# Mutating a minibinder against a sponge OB-fold domain

The target was the RecQ-mediated genome instability protein 1 C-terminal OB-fold domain-containing protein from *Amphimedon queenslandica*, possibly a single domain of it.

Target sequence: MLISINELKSLLRTHKAPPTVYVKATILRLNGSLSPDRGVWYLQVTIADGTGEMPAVLGNAPLEILIGINARGFYSVPRTQGEEGLRKCKEILSRLHCVMELTITNEPTITRLLDV

Starting minibinder: DDEDILNKVFAFLQFLLSRLVQGDDDALAEVDEEDIDEMWELQRAVENGESISPAERRRRVRRLYRKLRRFFR

A model of the two together, with the target as the first chain:
Amino acid sequence: MLISINELKSLLRTHKAPPTVYVKATILRLNGSLSPDRGVWYLQVTIADGTGEMPAVLGNAPLEILIGINARGFYSVPRTQGEEGLRKCKEILSRLHCVMELTITNEPTITRLLDV
Amino acid sequence: DDEDILNKVFAFLQFLLSRLVQGDDDALAEVDEEDIDEMWELQRAVENGESISPAERRRRVRRLYRKLRRFFR
């Protein structure tokens, strides 16, 4: 179900959001530290479209694609490769405008980035 | 203690990497590449269960802490 951020916020307030929704959005800002701790990538972000903005978590699967390195093996690659992967991730996030798959649990979590 | 210092070193490495994702390369430029490499190798060794004697780990961690002390408050 593809919806606007404003519509999603309304569904969340009324506890009517389905388990998975799709929004077309940008990354407005990064709200936390990126860490490969415990073998998963995790990054808090704010996403936005023309109707509003909301917090979300950028999940492990899309981050592995953006960084090009699994969190579990991140420090096993040469440092320069790890740093380049993070720079590539930052570059893509700064220009990202795509359909995002959000899994609605305790925190809306971006589980896929479509047509990136 | 030595475990506390190790945690501070790893937290500092995570801080530097987070600044990189946010586009602040200046934070990395203030730290010698050799020290970044040492922190990276230490994190890899701990996470992969690589054999490092407690004495060798202590020596590396204390050397890093001394060199990076201006960043710890």

All structures and binding effects described here were computed, and none were measured.

## 1. L13F, D25V, E33S

The first mutant combined L13F, D25V and E33S, and it underperformed the reference, our starting design, by a wide margin in silico. No reliable binding pose emerged. In the reference, binder L13 on helix 1 rested against target Y75, while binder D25 and E33 formed salt bridges with target R87 and R79, respectively. Removing both charges may have been costly, though the bulkier phenylalanine could also have contributed.

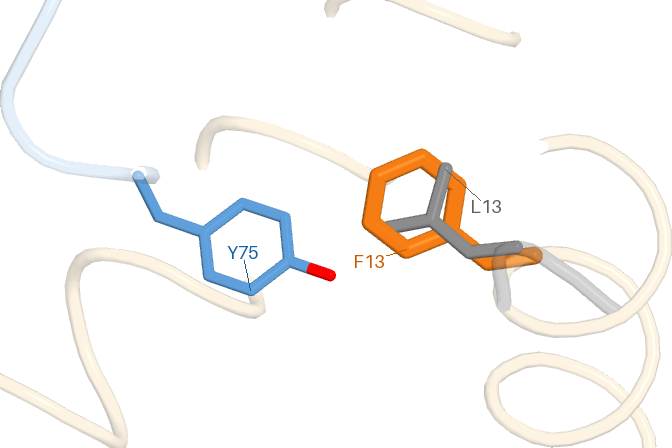
L13F beside target Y75, with the old side chain in gray, the new one in orange and target residues in blue. Here and below, any dashes link polar atoms that lie close in one sampled model; the discussion ignores those that don't recur across predictions.

## 2. L20V, L28F, E33H

With L20V, L28F and E33H, predicted affinity fell sharply. Binder L20, on helix 1, had nestled against E83, L86 and R87 of a target helix, and the shorter valine no longer reached E83. Binder F28 kept the old leucine's contact with target E83, while H33 gave up the salt bridge and only grazed target R79. Lost packing and lost charge pairing were both plausible causes.

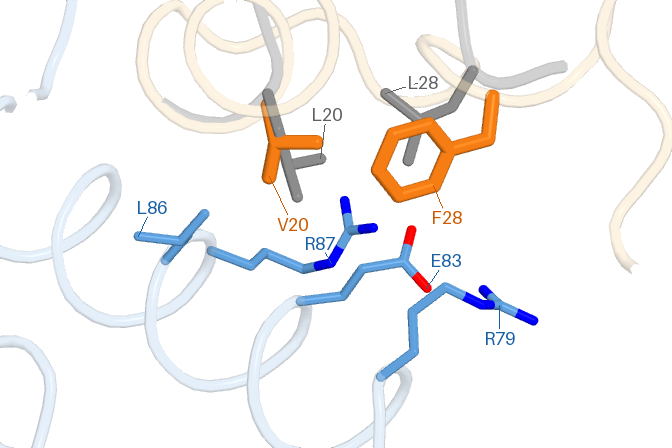
L20V and L28F with target R79, E83, L86 and R87.

## 3. E47R

E47R, on binder helix 3, left predicted affinity about the same. Like the glutamate, the arginine lay against target Y75, and it added a salt bridge to target D37 and hydrogen bonds to the backbone of target P36 and A71. Meanwhile, binder S18 lost its contacts with target S33 and L34, perhaps offsetting the gains. The reference stayed as it was.

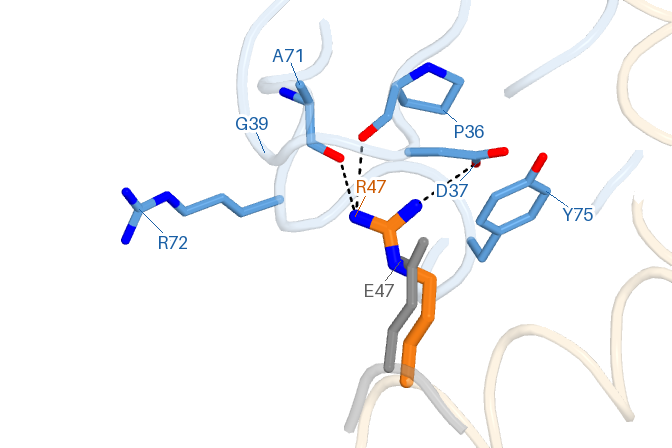
E47R among target P36, D37, A71, R72 and Y75.

## 4. Q14R, D25L, R44E

The combination of Q14R, D25L and R44E was computed to be highly unfavorable, and gave no dependable pose. Binder Q14 had only skimmed the target, but D25 had paired with target R87, and R44 had leaned on target Y75 and S76. Leucine cannot form a salt bridge, and the other two mutations shifted the binder's charge distribution. Their effects could not be separated.

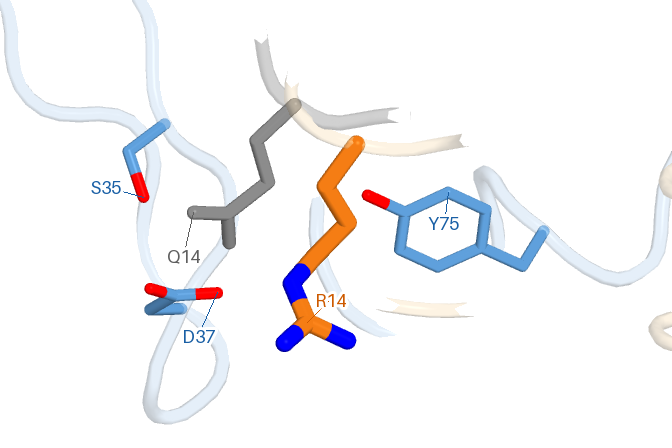
Q14R near target S35, D37 and Y75.

## 5. L20M

L20M on its own underperformed in silico. Methionine touched the same target residues as leucine, E83, L86 and R87, although binder Q22 lost its hydrogen bond to the backbone of target G32. The local contacts did not explain the drop. Possibly the flexible, unbranched methionine filled this spot less snugly.

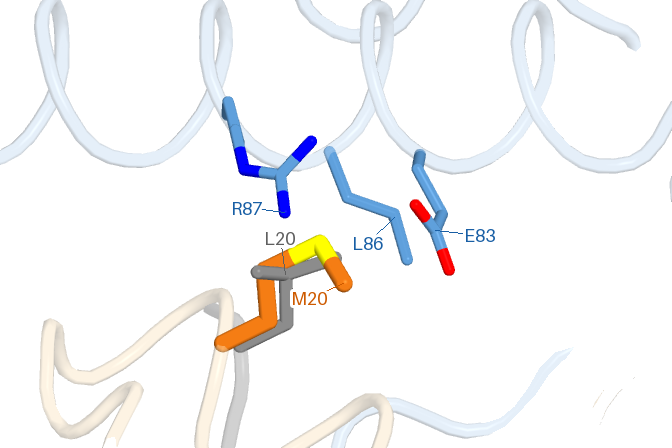
L20M against target E83, L86 and R87.

## 6. W40L

Predicted affinity plunged with W40L, and the complex could no longer be modelled with confidence. Binder W40, on helix 3, had packed against target F74, Y75, R79 and G82 and hydrogen-bonded to the backbone of Y75 and V77. Leucine has neither the broad ring nor its NH donor, so it probably left this site poorly filled.

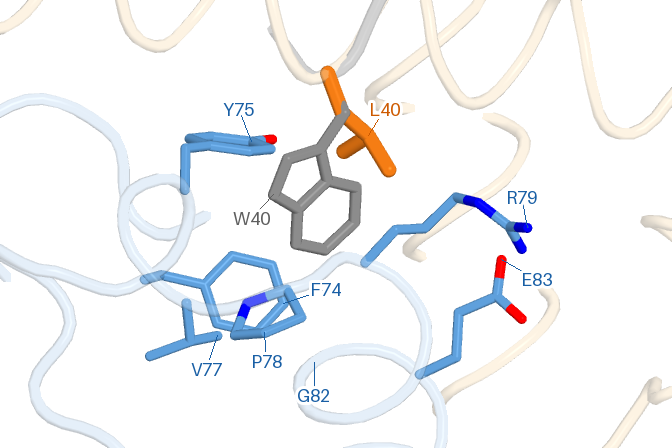
W40L laid onto the earlier design's pose, with target F74, Y75, V77, R79 and G82.

## 7. W40F

W40F was computed to be strongly unfavorable. Phenylalanine preserved the packing against target F74, Y75 and R79, but lost the contact with G82 and the backbone hydrogen bonding. Taken with the leucine result, this suggested that a greasy or even aromatic side chain was not enough. The site seemed to need tryptophan's size, its hydrogen bond donor, or both.

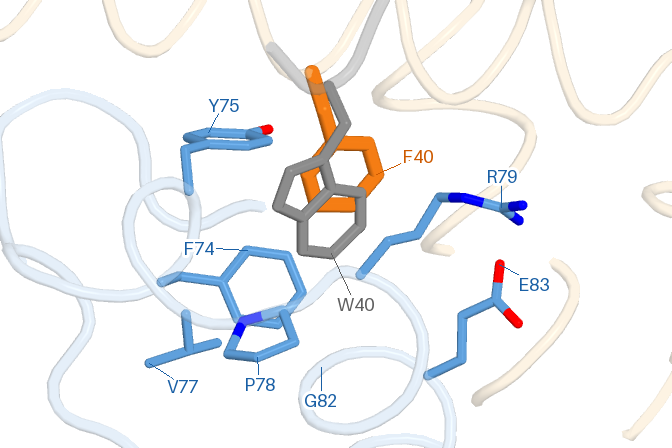
W40F with target F74, Y75, V77, R79 and G82.

## 8. D37E, Q43Y, E47M

A mutant carrying D37E, Q43Y and E47M, all on binder helix 3, underperformed the reference in silico. Binder E37 kept the salt bridge to target R79 but not the aspartate's packing against it. Binder Y43 touched target Y75 as the glutamine had, whereas M47 made no lasting contact. Binder S18 also lost its hydrogen bond to the backbone of target L34. These small losses may have added up.

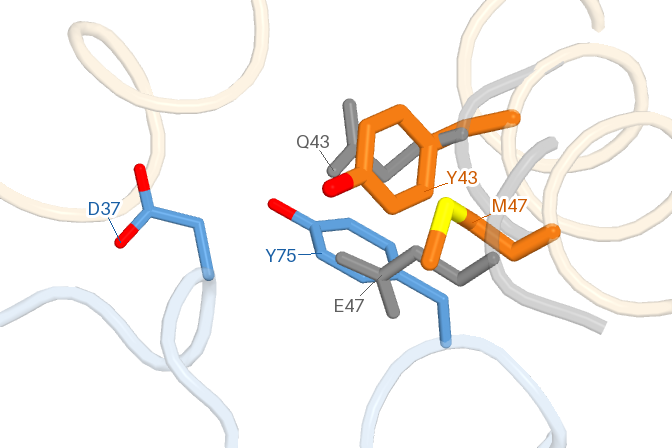
Q43Y and E47M near target D37 and Y75.

## 9. L13P, L17H, L20I

Together, L13P, L17H and L20I sent predicted affinity steeply down, leaving no trustworthy pose. These leucines had formed a hydrophobic stripe on binder helix 1, with L13 on target Y75, L17 on target F74, Y75 and L86, and L20 on target E83, L86 and R87. Proline tends to break helices, histidine is more polar than leucine, and isoleucine branches closer to the backbone. Any of them could have disturbed the fit.

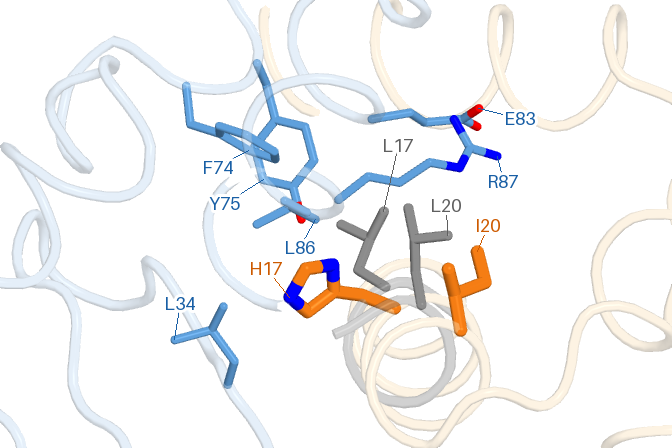
L17H and L20I laid onto the earlier design's pose, with target L34, F74, Y75, E83, L86 and R87.

## 10. L20A, V21I, L28I

The mutant with L20A, V21I and L28I underperformed badly in silico. Alanine gave up the packing of binder L20 and merely brushed target K90. Binder I21 matched the valine's contacts with target L34 and L86, while I28 slipped off target E83. Binder D25 also lost its salt bridge to target R87, although the backbone of binder E33 gained a hydrogen bond to target R79. The truncation at position 20 was a likely contributor, but was not tested alone.

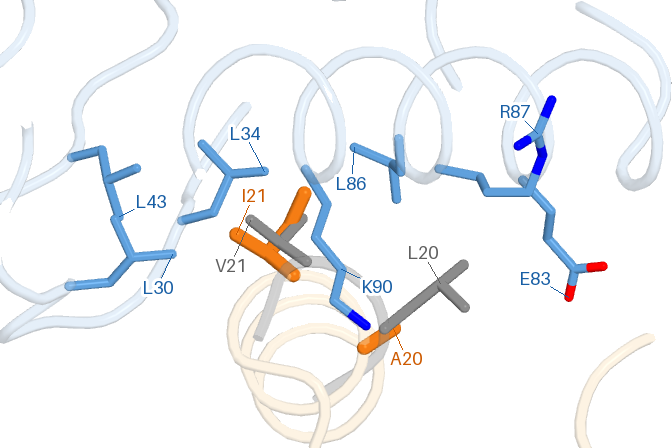
V21I and L20A with target L34, E83, L86, R87 and K90.

## 11. V21L, Q22R, D25E

Predicted affinity rose with V21L, Q22R and D25E, and this mutant became the reference. Binder V21 had touched target L34 and L86. Leucine kept L34 and traded L86 for target L30, L43, C89 and K90, reaching into a largely hydrophobic patch where strands meet a helix.

Binder R22 retained the glutamine's packing on target L30 and its hydrogen bond to the G32 backbone, and added one to the L30 backbone. On helix 2, binder E25 preserved the salt bridge to target R87 and now packed against it too. Longer side chains of related chemistry seemed to suit this region, though no single mutation could be credited.

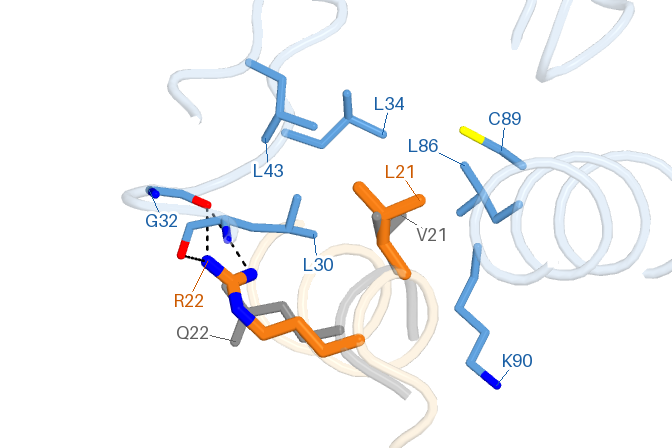
V21L and Q22R among target L30, G32, L34, L43, C89 and K90.

## 12. E47R

On the new reference, E47R was computed to be roughly neutral and was not kept. The glutamate had scarcely reached target Y75, while the arginine packed against it and hydrogen-bonded to the backbone of target P36 and A71. These extra contacts brought no evident benefit.

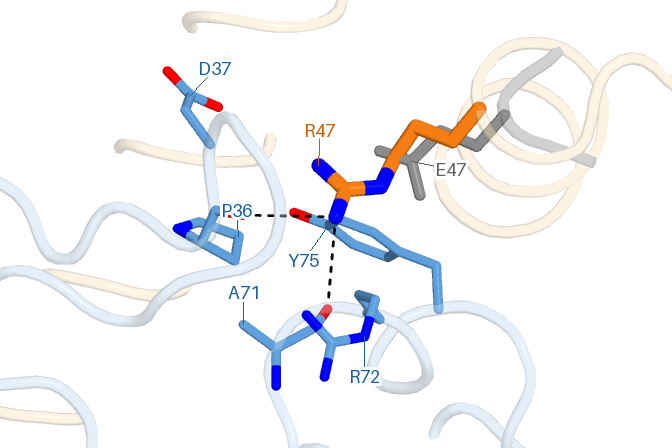
E47R with target P36, D37, A71, R72 and Y75.

## 13. Q14V

Q14V performed on a par with the reference in silico and was set aside. Binder Q14, on helix 1, had been hydrogen-bonding to the backbone of target L34, and valine replaced that with packing against S35 in the same loop. Either the exchange was even or neither contact mattered much.

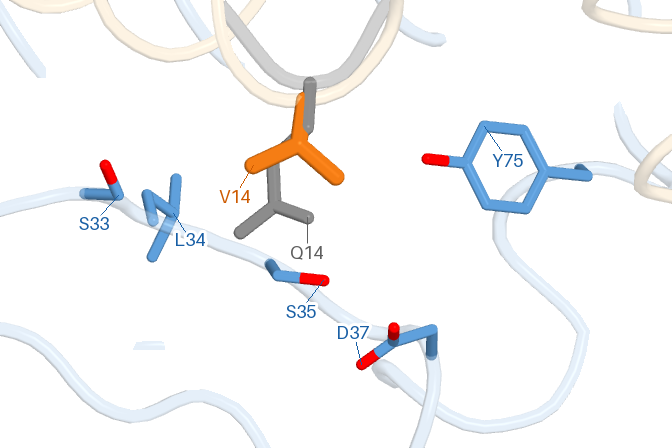
Q14V beside target S33, L34, S35, D37 and Y75.

## 14. L20H

L20H caused a large fall in predicted affinity. Histidine held on to target E83 but lost L86 and R87. Binder E25 and D37 also stopped packing on target R87 and R79, respectively, although binder L21 picked up target L86. A flat, polar ring was probably a poor match for a surface made of leucine and the aliphatic stems of charged residues.

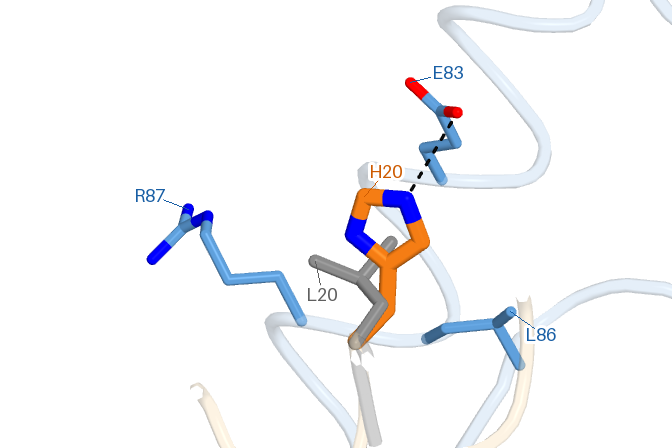
L20H against target E83, L86 and R87.

## 15. G23N, E33D, N48M

G23N, E33D and N48M were computed to be unfavorable as a set. Binder G23, in a loop, had hardly touched target K90, and asparagine both packed on it and hydrogen-bonded to it. Binder D33 kept the salt bridge to target R79 and added a hydrogen bond through its backbone. However, M48 lost the asparagine's hydrogen bond to target S76, binder L20 and E25 stopped packing on target R87, and binder L21 left target L30. The new polar contacts apparently did not make up for these losses.

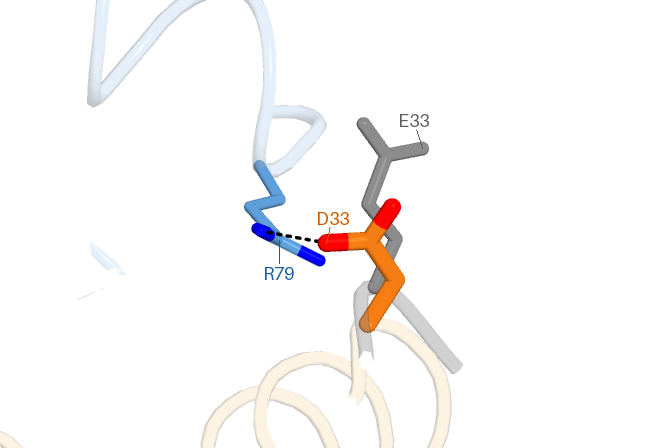
E33D beside target R79.

## 16. S18N

S18N outperformed the reference in silico and replaced it. Binder S18, on helix 1, had touched target S33 and hydrogen-bonded to the backbone of L34. Asparagine did both and also packed against L34. Nearby, binder Q14 moved its hydrogen bond from that backbone to target Y75. The larger amide probably fitted the target loop more closely while still satisfying its backbone.

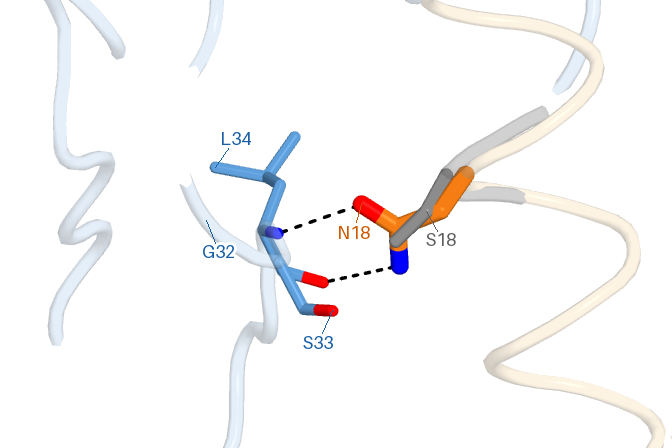
S18N along target G32, S33 and L34.

## 17. L28I

With L28I, predicted affinity held steady, and the reference was unchanged. Isoleucine on binder helix 2 packed against target E83 just as leucine had. That tolerance suggested L28I was not the main problem in mutant 10, although the background differed.

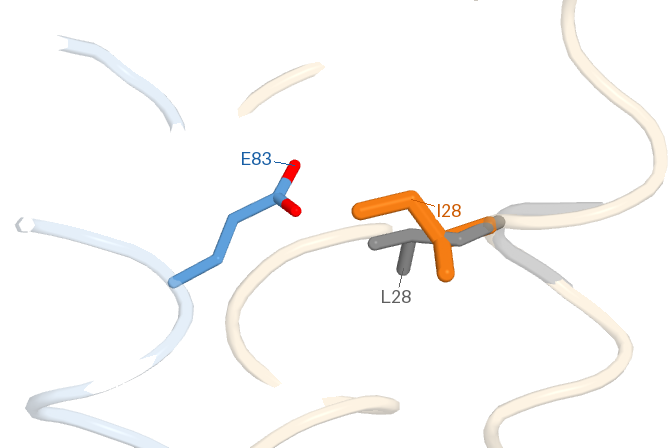
L28I next to target E83.

## 18. R44K

R44K matched the reference in silico and was not carried forward. Lysine, on binder helix 3, preserved the packing against target Y75 and S76. Both side chains are long and positively charged, so arginine's guanidinium group appeared to be dispensable here.

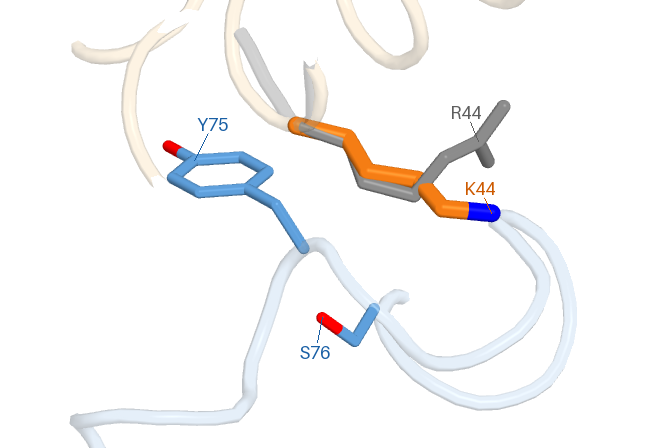
R44K against target Y75 and S76.

## 19. E47R

Added to the reference containing N18, E47R made no appreciable difference to predicted affinity, and the glutamate stayed. It had only grazed target R72 and Y75, whereas arginine packed on Y75, hydrogen-bonded to the backbone of target P36 and formed a salt bridge with target D37. Such contacts may gain little at the rim of an interface, where water competes for them and a flexible side chain must be pinned down.

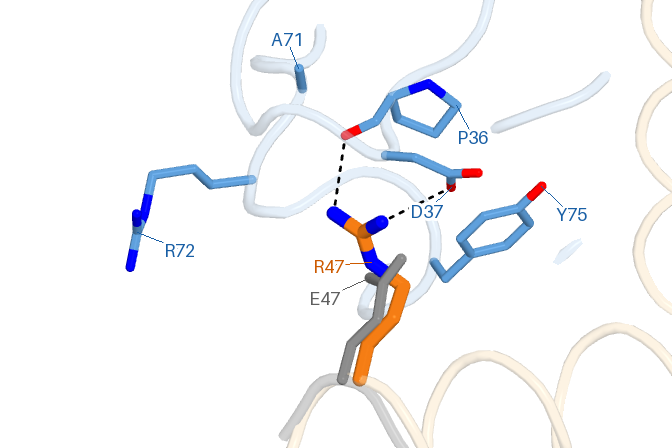
E47R near target P36, D37, R72 and Y75.

## What the predictions favored

The best design was mutant 16, which carried S18N, V21L, Q22R and D25E. It outperformed the starting design in silico, and its interface was modelled with confidence.

Final minibinder: DDEDILNKVFAFLQFLLNRLLRGDEDALAEVDEEDIDEMWELQRAVENGESISPAERRRRVRRLYRKLRRFFR

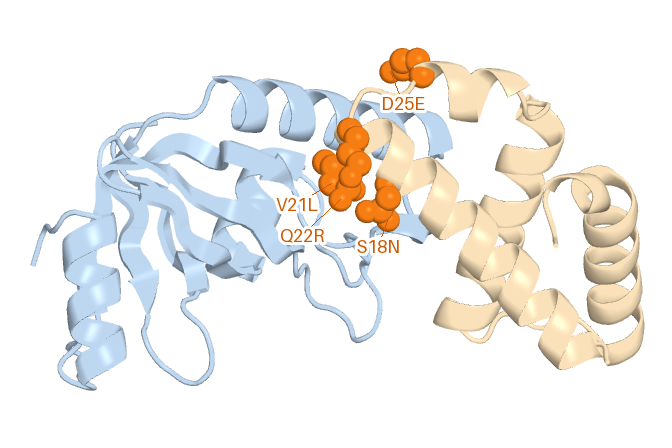
The final complex, with the target in pale blue, the binder in pale orange and side chains that differ from the start as orange spheres.

The predictions favored tryptophan at binder position 40, filling the site between target F74, Y75, R79 and G82 and hydrogen-bonding to the backbone. They also favored leucine at binder position 20, against target E83, L86 and R87. Binder L13 and L17 extended this hydrophobic face toward target Y75, though neither was tested alone.

Along the target loop at G32 to L34, the preferred binder had polar side chains able to bond to the backbone, N18 and R22, with L21 reaching the neighboring hydrophobic patch. Its acidic E25 and D37 paired with target R87 and R79. Only N18 was shown to help by itself, while L21, R22 and E25 helped as a group. Binder positions 14, 28, 44 and 47 each tolerated a substitution without a predicted gain.

The computed results argued most clearly against shrinking binder W40 or replacing L20, even with another hydrophobic residue. With less certainty, they argued against removing the acid at binder position 25 or putting proline or histidine into the leucine stripe of helix 1. Overall, this target favored closely fitted hydrophobic side chains bordered by backbone hydrogen bonds and acidic partners for its arginines.